The target was a bacterial ABM domain-containing protein, possibly one domain of a longer chain: MPITRFIYITIDPADVDKAVDIWKKECGPLMIQQKGCISERLLRSRDAHEFISCSEWDSEADIEMYAHSDAHAEIVRHTRRLKGAKAEVKLYEAVT

The starting binder was a 112-residue nanobody: EVQLVESGGGLVQAGGSLRLSCVASGIDISNHRIAWYRQPPGNERDWVATIKRSTTKYADSVKGRFTVSRDNAKNTLYLQMNSLEPEDTATYYCWDDNRWIWGQGTLVTVSS

Computed backbone of the complex, before any changes:
Amino acid sequence: MPITRFIYITIDPADVDKAVDIWKKECGPLMIQQKGCISERLLRSRDAHEFISCSEWDSEADIEMYAHSDAHAEIVRHTRRLKGAKAEVKLYEAVT
Amino acid sequence: EVQLVESGGGLVQAGGSLRLSCVASGIDISNHRIAWYRQPPGNERDWVATIKRSTTKYADSVKGRFTVSRDNAKNTLYLQMNSLEPEDTATYYCWDDNRWIWGQGTLVTVSS
Repeated sequence: MPITRFIYITIDPADVDKAVDIWKKECGPLMIQQKGCISERLLRSRDAHEFISCSEWDSEADIEMYAHSDAHAEIVRHTRRLKGAKAEVKLYEAVT
Repeated sequence: EVQLVESGGGLVQAGGSLRLSCVASGIDISNHRIAWYRQPPGNERDWVATIKRSTTKYADSVKGRFTVSRDNAKNTLYLQMNSLEPEDTATYYCWDDNRWIWGQGTLVTVSS
């Protein structure tokens, strides 16, 4: 069952450019290389200091394998560079 | 206020055991993916173990020696550490992967 994974991210306004840079150079490239990851995009809000990481995966099992990987651990280490960052992770399946 | 608070760290001799606790407040972690990380002196934080619902996973370096568990009634995560080695010396952190929250850490020192 294909799964769309959203991470809704709120950050300190001062960190917006740093967050984009970290994602472009570090997080996105690692994620797209993971088994079962079909796509990854970082969406920036036009009106607020918010981002959505939107990724598509072949299965929830692939997400779980990624969540226990060295690549995920590396991405988690990068969140320490974004003081005050808050997230909410939600998974969806397409019904159409 | 949402917090994760670790406790149970200390000094222990090689071969010994410790149990760490991570208590969540202001948030229900019963369905979250929660992980233990550790930071050896002078190094990066390394992944140790993860639990989501009843599924657990472990880093190869701790497999068979460490057990992660959850008490949902107490909103608490545990890390049972057995057969400790000096290489296990680190500050241990609790991480909520659903909300990107770190605890403050608890220091474990394993003496030879």

The site spanned a helical face of the target, from Glu60 to Arg80, and neighbouring strands bearing Ile7, Ile9 and Ala87 to Val89. The binder's CDR1 and CDR2 faced the acidic Glu60 and Glu64, its framework lay against the helices, and its CDR3 reached the strands. Numbering is sequential along each chain and follows no antibody scheme. All structures and outcomes were computed, not measured, with each edit judged by how a structure predictor rated the interface.

## Trial 1: positions 52 and 99

K52Y in CDR2 and R99K in CDR3 together were predicted to improve binding. Lys52 had formed salt bridges with target Glu60 and Glu64, whereas Tyr52 packed against Glu60 and Leu91. Lys99 exchanged the arginine's hydrogen bonds to the target's Ala87 backbone for a salt bridge with Glu88. The pose shifted, and binder Arg33 now paired with Glu60 too, perhaps making up for the lost lysine. Both edits were carried forward, although neither could be credited alone.

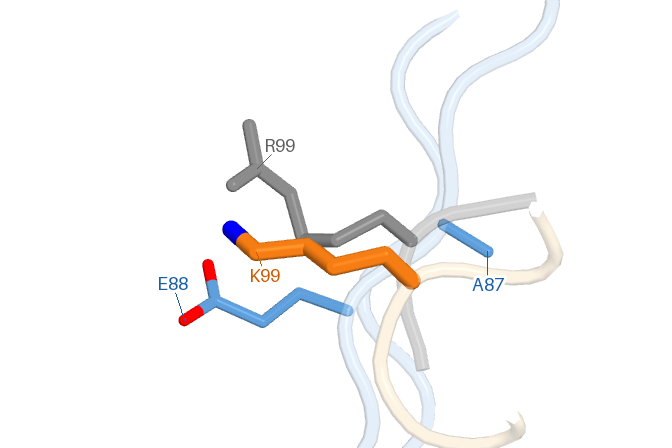
R99K beside target Ala87 and Glu88, with the old side chain in gray, the new one in orange and target residues in blue. The close-ups each come from a single predicted structure, whose polar contacts are dashed; the text counts only contacts that most of the models share.

## Trial 2: positions 33, 50 and 99

With R33I, T50R and K99L, the design ranked far worse than the running best. Ile33, in CDR1, lay against target Ala67, and Leu99 hydrogen-bonded to Ala87 through its backbone, but these hydrocarbon side chains could not replace the salt bridges to Glu60, Glu64 and Glu88. Arg50, in CDR2, reached target Ala67, His68 and His72 in a shifted pose, evidently without compensating.

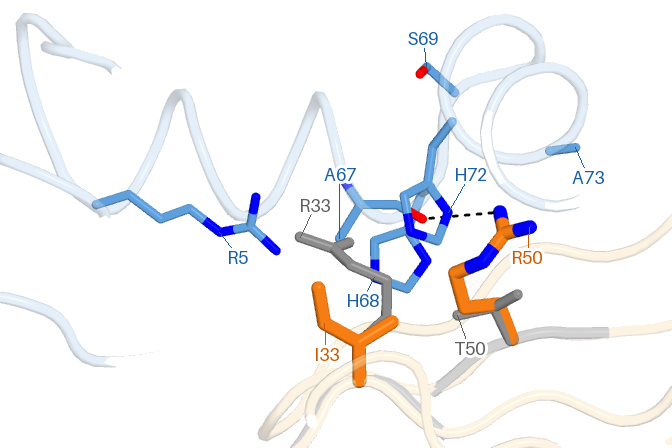
T50R and R33I near target Ala67, His68 and His72, with the old binder laid onto the new pose.

## Trial 3: positions 52, 57 and 99

Y52H, K57Y and K99R left predicted binding essentially unchanged. His52 gave up target Glu60 and Leu91 to hydrogen-bond with Glu64, against which Tyr57, also in CDR2, packed as the lysine had. Arg99 only grazed the target strand, losing the Glu88 salt bridge. Gains and losses may have cancelled, and the running best stayed.

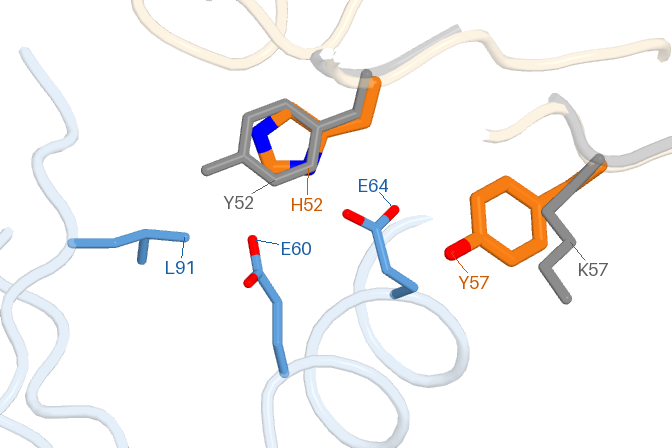
Y52H and K57Y with target Glu60, Glu64 and Leu91.

## Trial 4: positions 97 and 101

The CDR3 edits D97E and I101L were predicted to impair binding severely. Asp97 had hydrogen-bonded to target His72; the longer glutamate paired with Arg5 instead, and the pose moved, separating binder Tyr52 from its partners. Leu101 lost the isoleucine's faint contact with target Arg80. The redirected carboxylate was the likelier cause, though it was not tested separately.

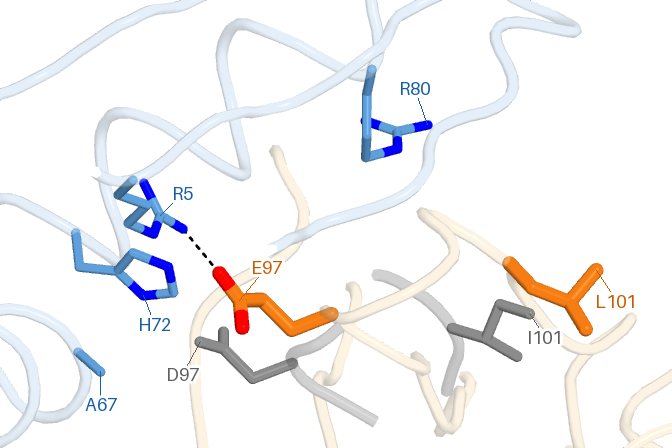
D97E and I101L with target Arg5, His72 and Arg80.

## Trial 5: position 33

R33Y alone made the design less likely to bind, by the model. The arginine's salt bridges to target Glu60 and Glu64 gave way to packing on Glu64 and Ala67 and a hydrogen bond to the Glu64 backbone. As the pose shifted, binder Tyr52 lost Glu60 and Leu91, suggesting that the two tyrosines did not suit each other here.

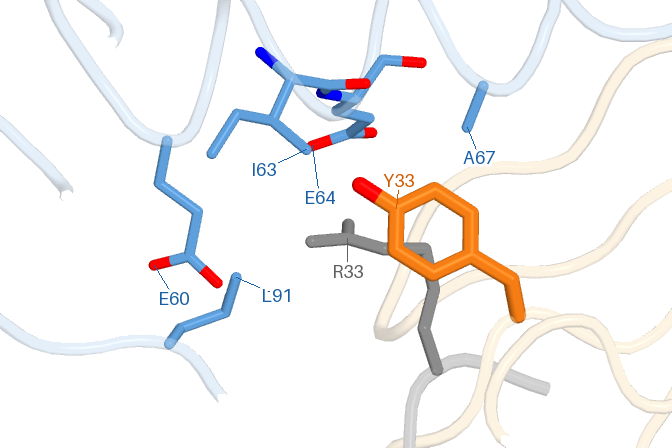
R33Y among target Glu60, Glu64 and Ala67.

## Trial 6: position 52

Y52F reduced predicted binding. Phenylalanine still packed against target Leu91 but no longer against Glu60, even as binder Arg53 gained a salt bridge there. Tyrosine's hydroxyl may have made the ring a better neighbour for a carboxylate, although no hydrogen bond had been evident.

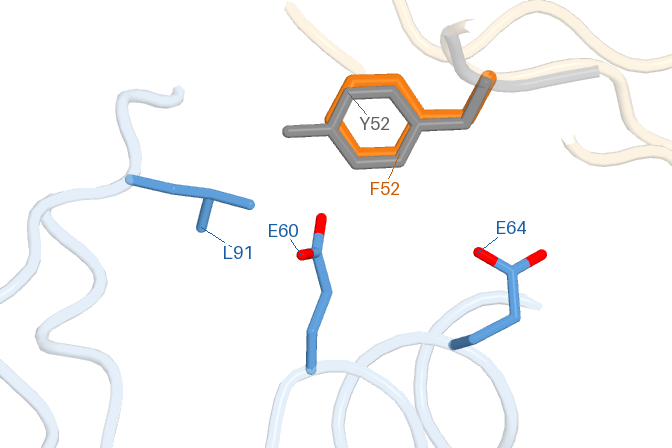
Y52F beside target Glu60, Glu64 and Leu91.

## Trial 7: position 57

K57Y on its own ranked better and became the running best. The lysine had packed against target Glu64 without forming a salt bridge, so its charge was perhaps little used. Tyrosine kept that contact with a broader, more rigid side chain, and binder Thr50 gained a hydrogen bond to the same glutamate.

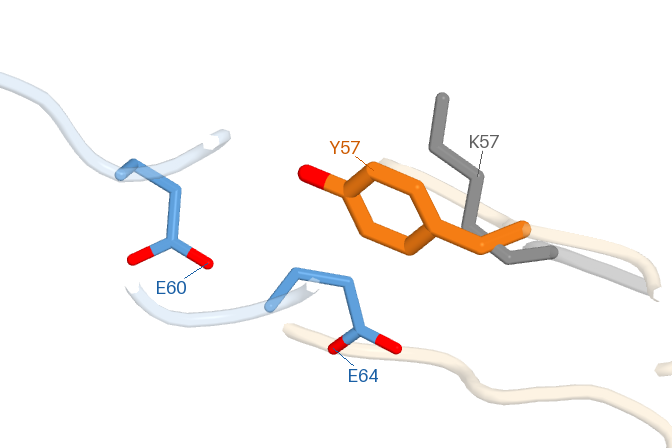
K57Y near target Glu60 and Glu64.

## Trial 8: position 97

D97P sharply reduced predicted binding. The model could no longer place the binder with confidence. Proline removed the carboxylate that had hydrogen-bonded to target His72, and it also restricts the backbone, so either the missing bond or a distorted CDR3 could have been responsible.

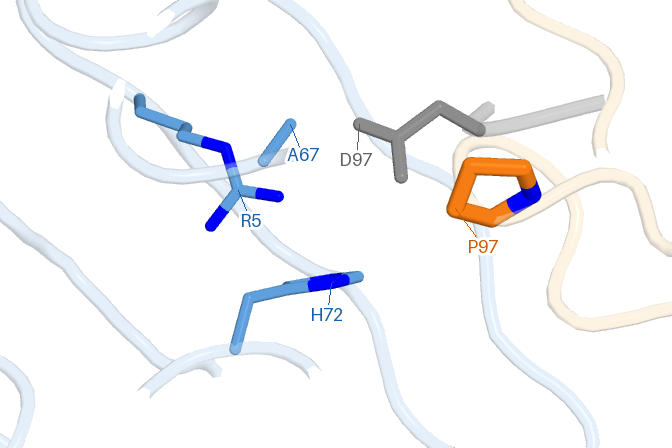
D97P with target Arg5, Ala67 and His72.

## Trial 9: positions 97 and 100

Combining D97G with W100Y ranked far worse. No dependable pose emerged. Binder Trp100 had nestled among target Ile7, Trp23, Val76, Thr79, Ala87 and Val89, a largely hydrophobic pocket that tyrosine would probably fill less completely. Glycine also removed the side chain bonded to target His72, so the two effects could not be separated.

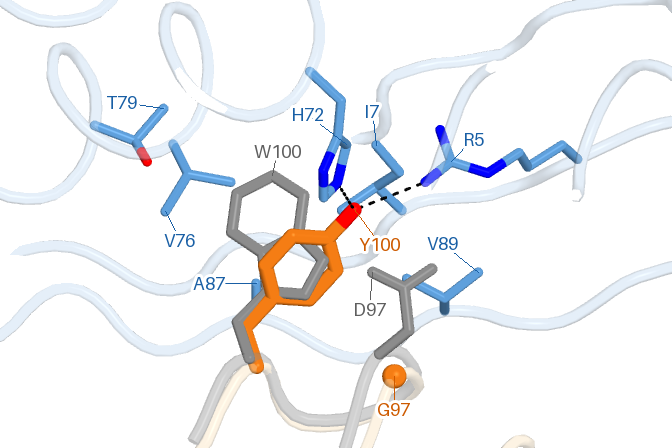
W100Y and D97G with target Ile7, His72, Val76, Thr79, Ala87 and Val89.

## Trial 10: positions 57 and 100

After Y57F and W100R, the design was much less likely to bind, by the model. Its placement became uncertain. Phe57 removed a hydroxyl from the ring beside target Glu64, while Arg100 offered a charge to the nonpolar pocket around target Ile7 and Val89. The latter seemed the more disruptive change on chemical grounds.

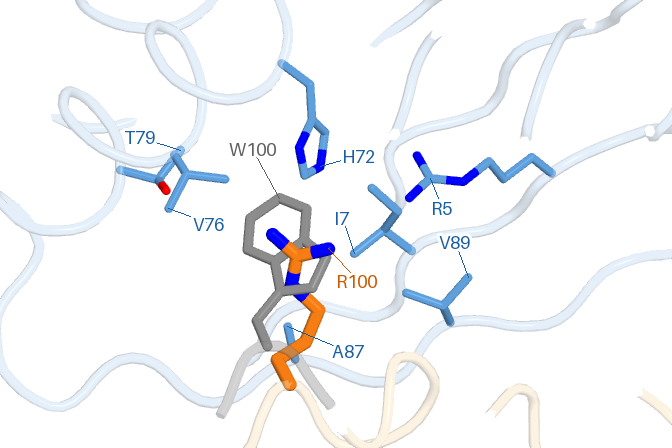
W100R with target Ile7, Val76, Thr79, Ala87 and Val89.

## Trial 11: positions 33, 50 and 100

R33Y, T50R and W100V were predicted to impair binding greatly. Without a reliable pose, only the old contacts offered clues. The edits removed Arg33's salt bridges, replaced the small threonine bonded to target Glu64 with a long cation, and left valine far too short to fill the tryptophan's pocket.

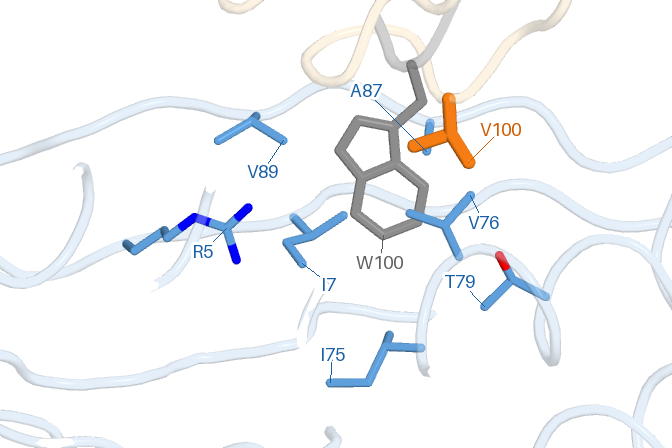
W100V with target Ile7, Val76, Thr79, Ala87 and Val89.

## Trial 12: positions 57 and 99

Predicted binding fell steeply with Y57L and K99N. The model again found no convincing arrangement. Leucine lacked the aromatic face that had rested on target Glu64, and asparagine, short and neutral, could not keep the salt bridge to Glu88. Either loss may have mattered.

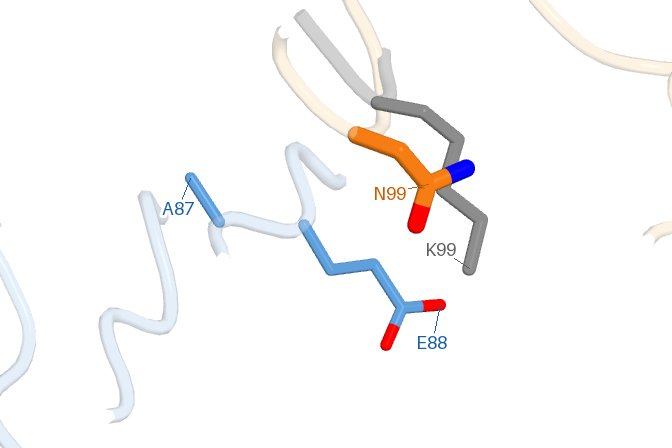
K99N beside target Ala87 and Glu88.

## Trial 13: position 52

Y52H by itself ranked worse. As in trial 3, histidine hydrogen-bonded to target Glu64 in place of packing on Glu60 and Leu91. Binder Thr50 lost its hold on Glu64, and Arg33 its salt bridge to Glu60, although Arg53 gained one. In this setting the new bond apparently displaced existing interactions more than it added to them.

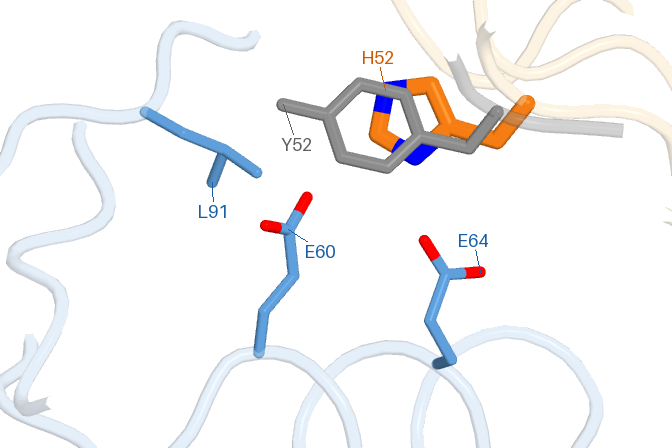
Y52H with target Glu60, Glu64 and Leu91.

## Trial 14: position 55

T55S made no appreciable difference to predicted binding. Neither threonine nor serine at this CDR2 position touched the target consistently, so removing a methyl group presumably left the interface undisturbed. The running best kept threonine.

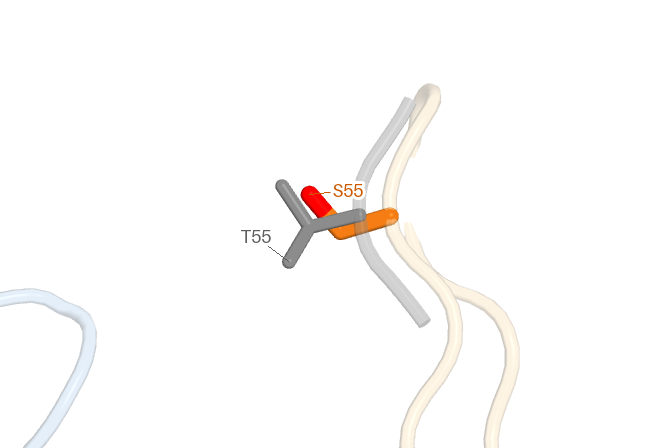
T55S, with no target residue close enough to be drawn.

## Trial 15: positions 33, 95 and 97

The variant carrying R33H, W95R and D97R ranked far worse. It could not be positioned confidently. Mostly neutral histidine was a poor substitute for the arginine's salt bridges, and in CDR3 arginines replaced both the ring on target Val76 and the carboxylate bonded to His72. Added positive charge near target Arg5 and Arg80 may also have been repelled.

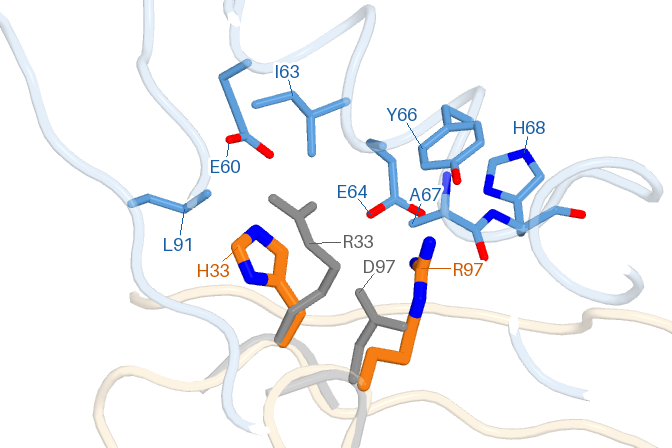
R33H and D97R near target Glu60, Glu64, Ala67 and His68, with the variant laid onto the earlier design's pose.

## Trial 16: positions 50, 52 and 97

T50R, Y52Q and D97E left the design far less likely to bind, by the model. No trustworthy pose remained. The edits disturbed Thr50's bond to target Glu64, Tyr52's packing on Glu60 and Leu91, and Asp97's bond to His72. Both T50R and D97E had featured in earlier large losses, but never alone.

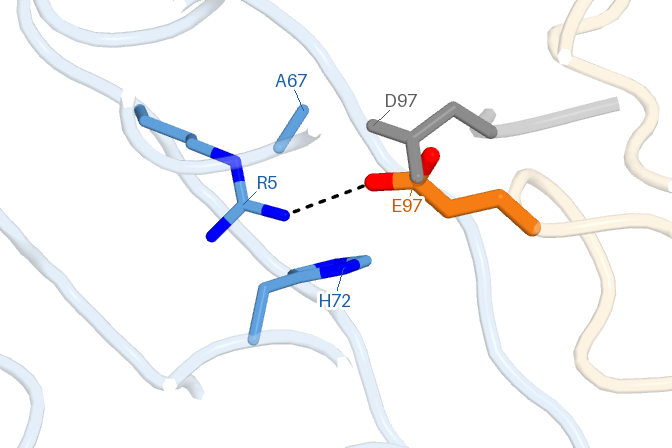
D97E with target Arg5, Ala67 and His72.

## Trial 17: positions 33, 52 and 55

Together, R33Y, Y52H and T55S were predicted to improve binding, and all were carried forward. Tyr33 and His52 each hydrogen-bonded to and packed against target Glu64, with Tyr33 also covering Ala67; Ser55 only brushed Glu64. Binder Thr50 lost that glutamate, but the shifted pose brought framework Tyr37 onto target Val76, and Glu44 and Arg45 against Arg77.

Separately, R33Y and Y52H had each ranked worse and T55S had been neutral. The smaller histidine may have let Tyr33 settle around Glu64 as Tyr52 had not, although contributions from Ser55, or from Tyr57, absent in trial 5, could not be excluded.

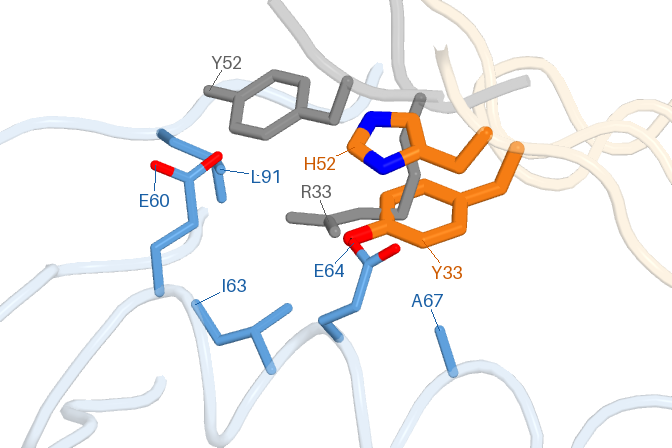
R33Y and Y52H among target Glu60, Glu64, Ala67 and Leu91.

## Trial 18: positions 33, 52 and 99

Y33R, H52K and K99R, which restored the starting residues, greatly reduced predicted binding. Arg33 and Lys52 regained salt bridges to the target's acidic patch, but binder Tyr57 lost Glu64 and Arg53 lost Glu60. Arg99 kept the backbone bond to target Ala87 without the Glu88 salt bridge. The flexible cations may have competed with their neighbours for the same glutamates.

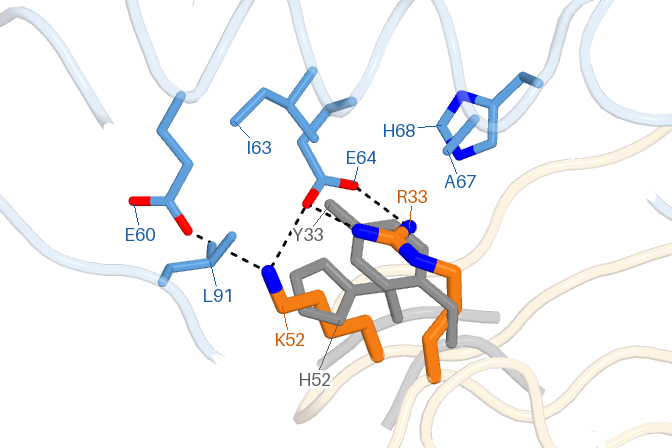
Y33R and H52K with target Glu60, Glu64, Ala67 and His68.

## The final design and the target's preferences

The best design overall came from trial 17. It differed from the start by R33Y, K52H, T55S, K57Y and R99K, ranked far better, and had a confidently predicted interface.

Its sequence was: EVQLVESGGGLVQAGGSLRLSCVASGIDISNHYIAWYRQPPGNERDWVATIHRSSTYYADSVKGRFTVSRDNAKNTLYLQMNSLEPEDTATYYCWDDNKWIWGQGTLVTVSS

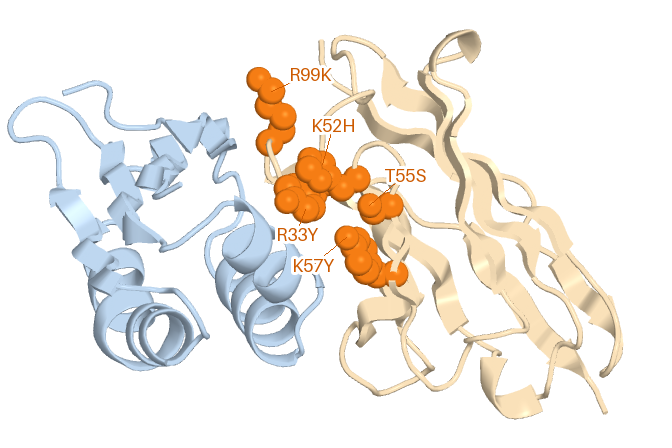
The final complex, with the target in pale blue, the binder in pale orange and side chains that differ from the start as orange spheres.

The predictions favored surrounding target Glu64 with rings that both pack and hydrogen-bond, namely binder Tyr33, His52 and Tyr57, while Arg53 paired with Glu60. Tyr57 helped alone, whereas Tyr33 and His52 were favored only in combination. In CDR3, the preferred design used the short carboxylate of Asp97 against target His72, the large ring of Trp100 in the pocket around Ile7 and Trp23, and Lys99 against Glu88, with the backbone of residues 98 and 99 bonded to the target strand. Trp100 was never edited alone, and lysine's advantage over arginine at 99 was not isolated. Binder Tyr37, Trp47, Trp95 and Trp102 supplied aromatic cover for the helices around target His68 and Val76.

The predictions argued against proline at 97 and, less directly, against any other replacement tried at 97 or 100, arginine at 50, or a neutral residue at 99. Nor did they reward simply matching the acidic patch with positive charge: the favored binder held Glu64 with a close-fitting group of polar aromatic side chains.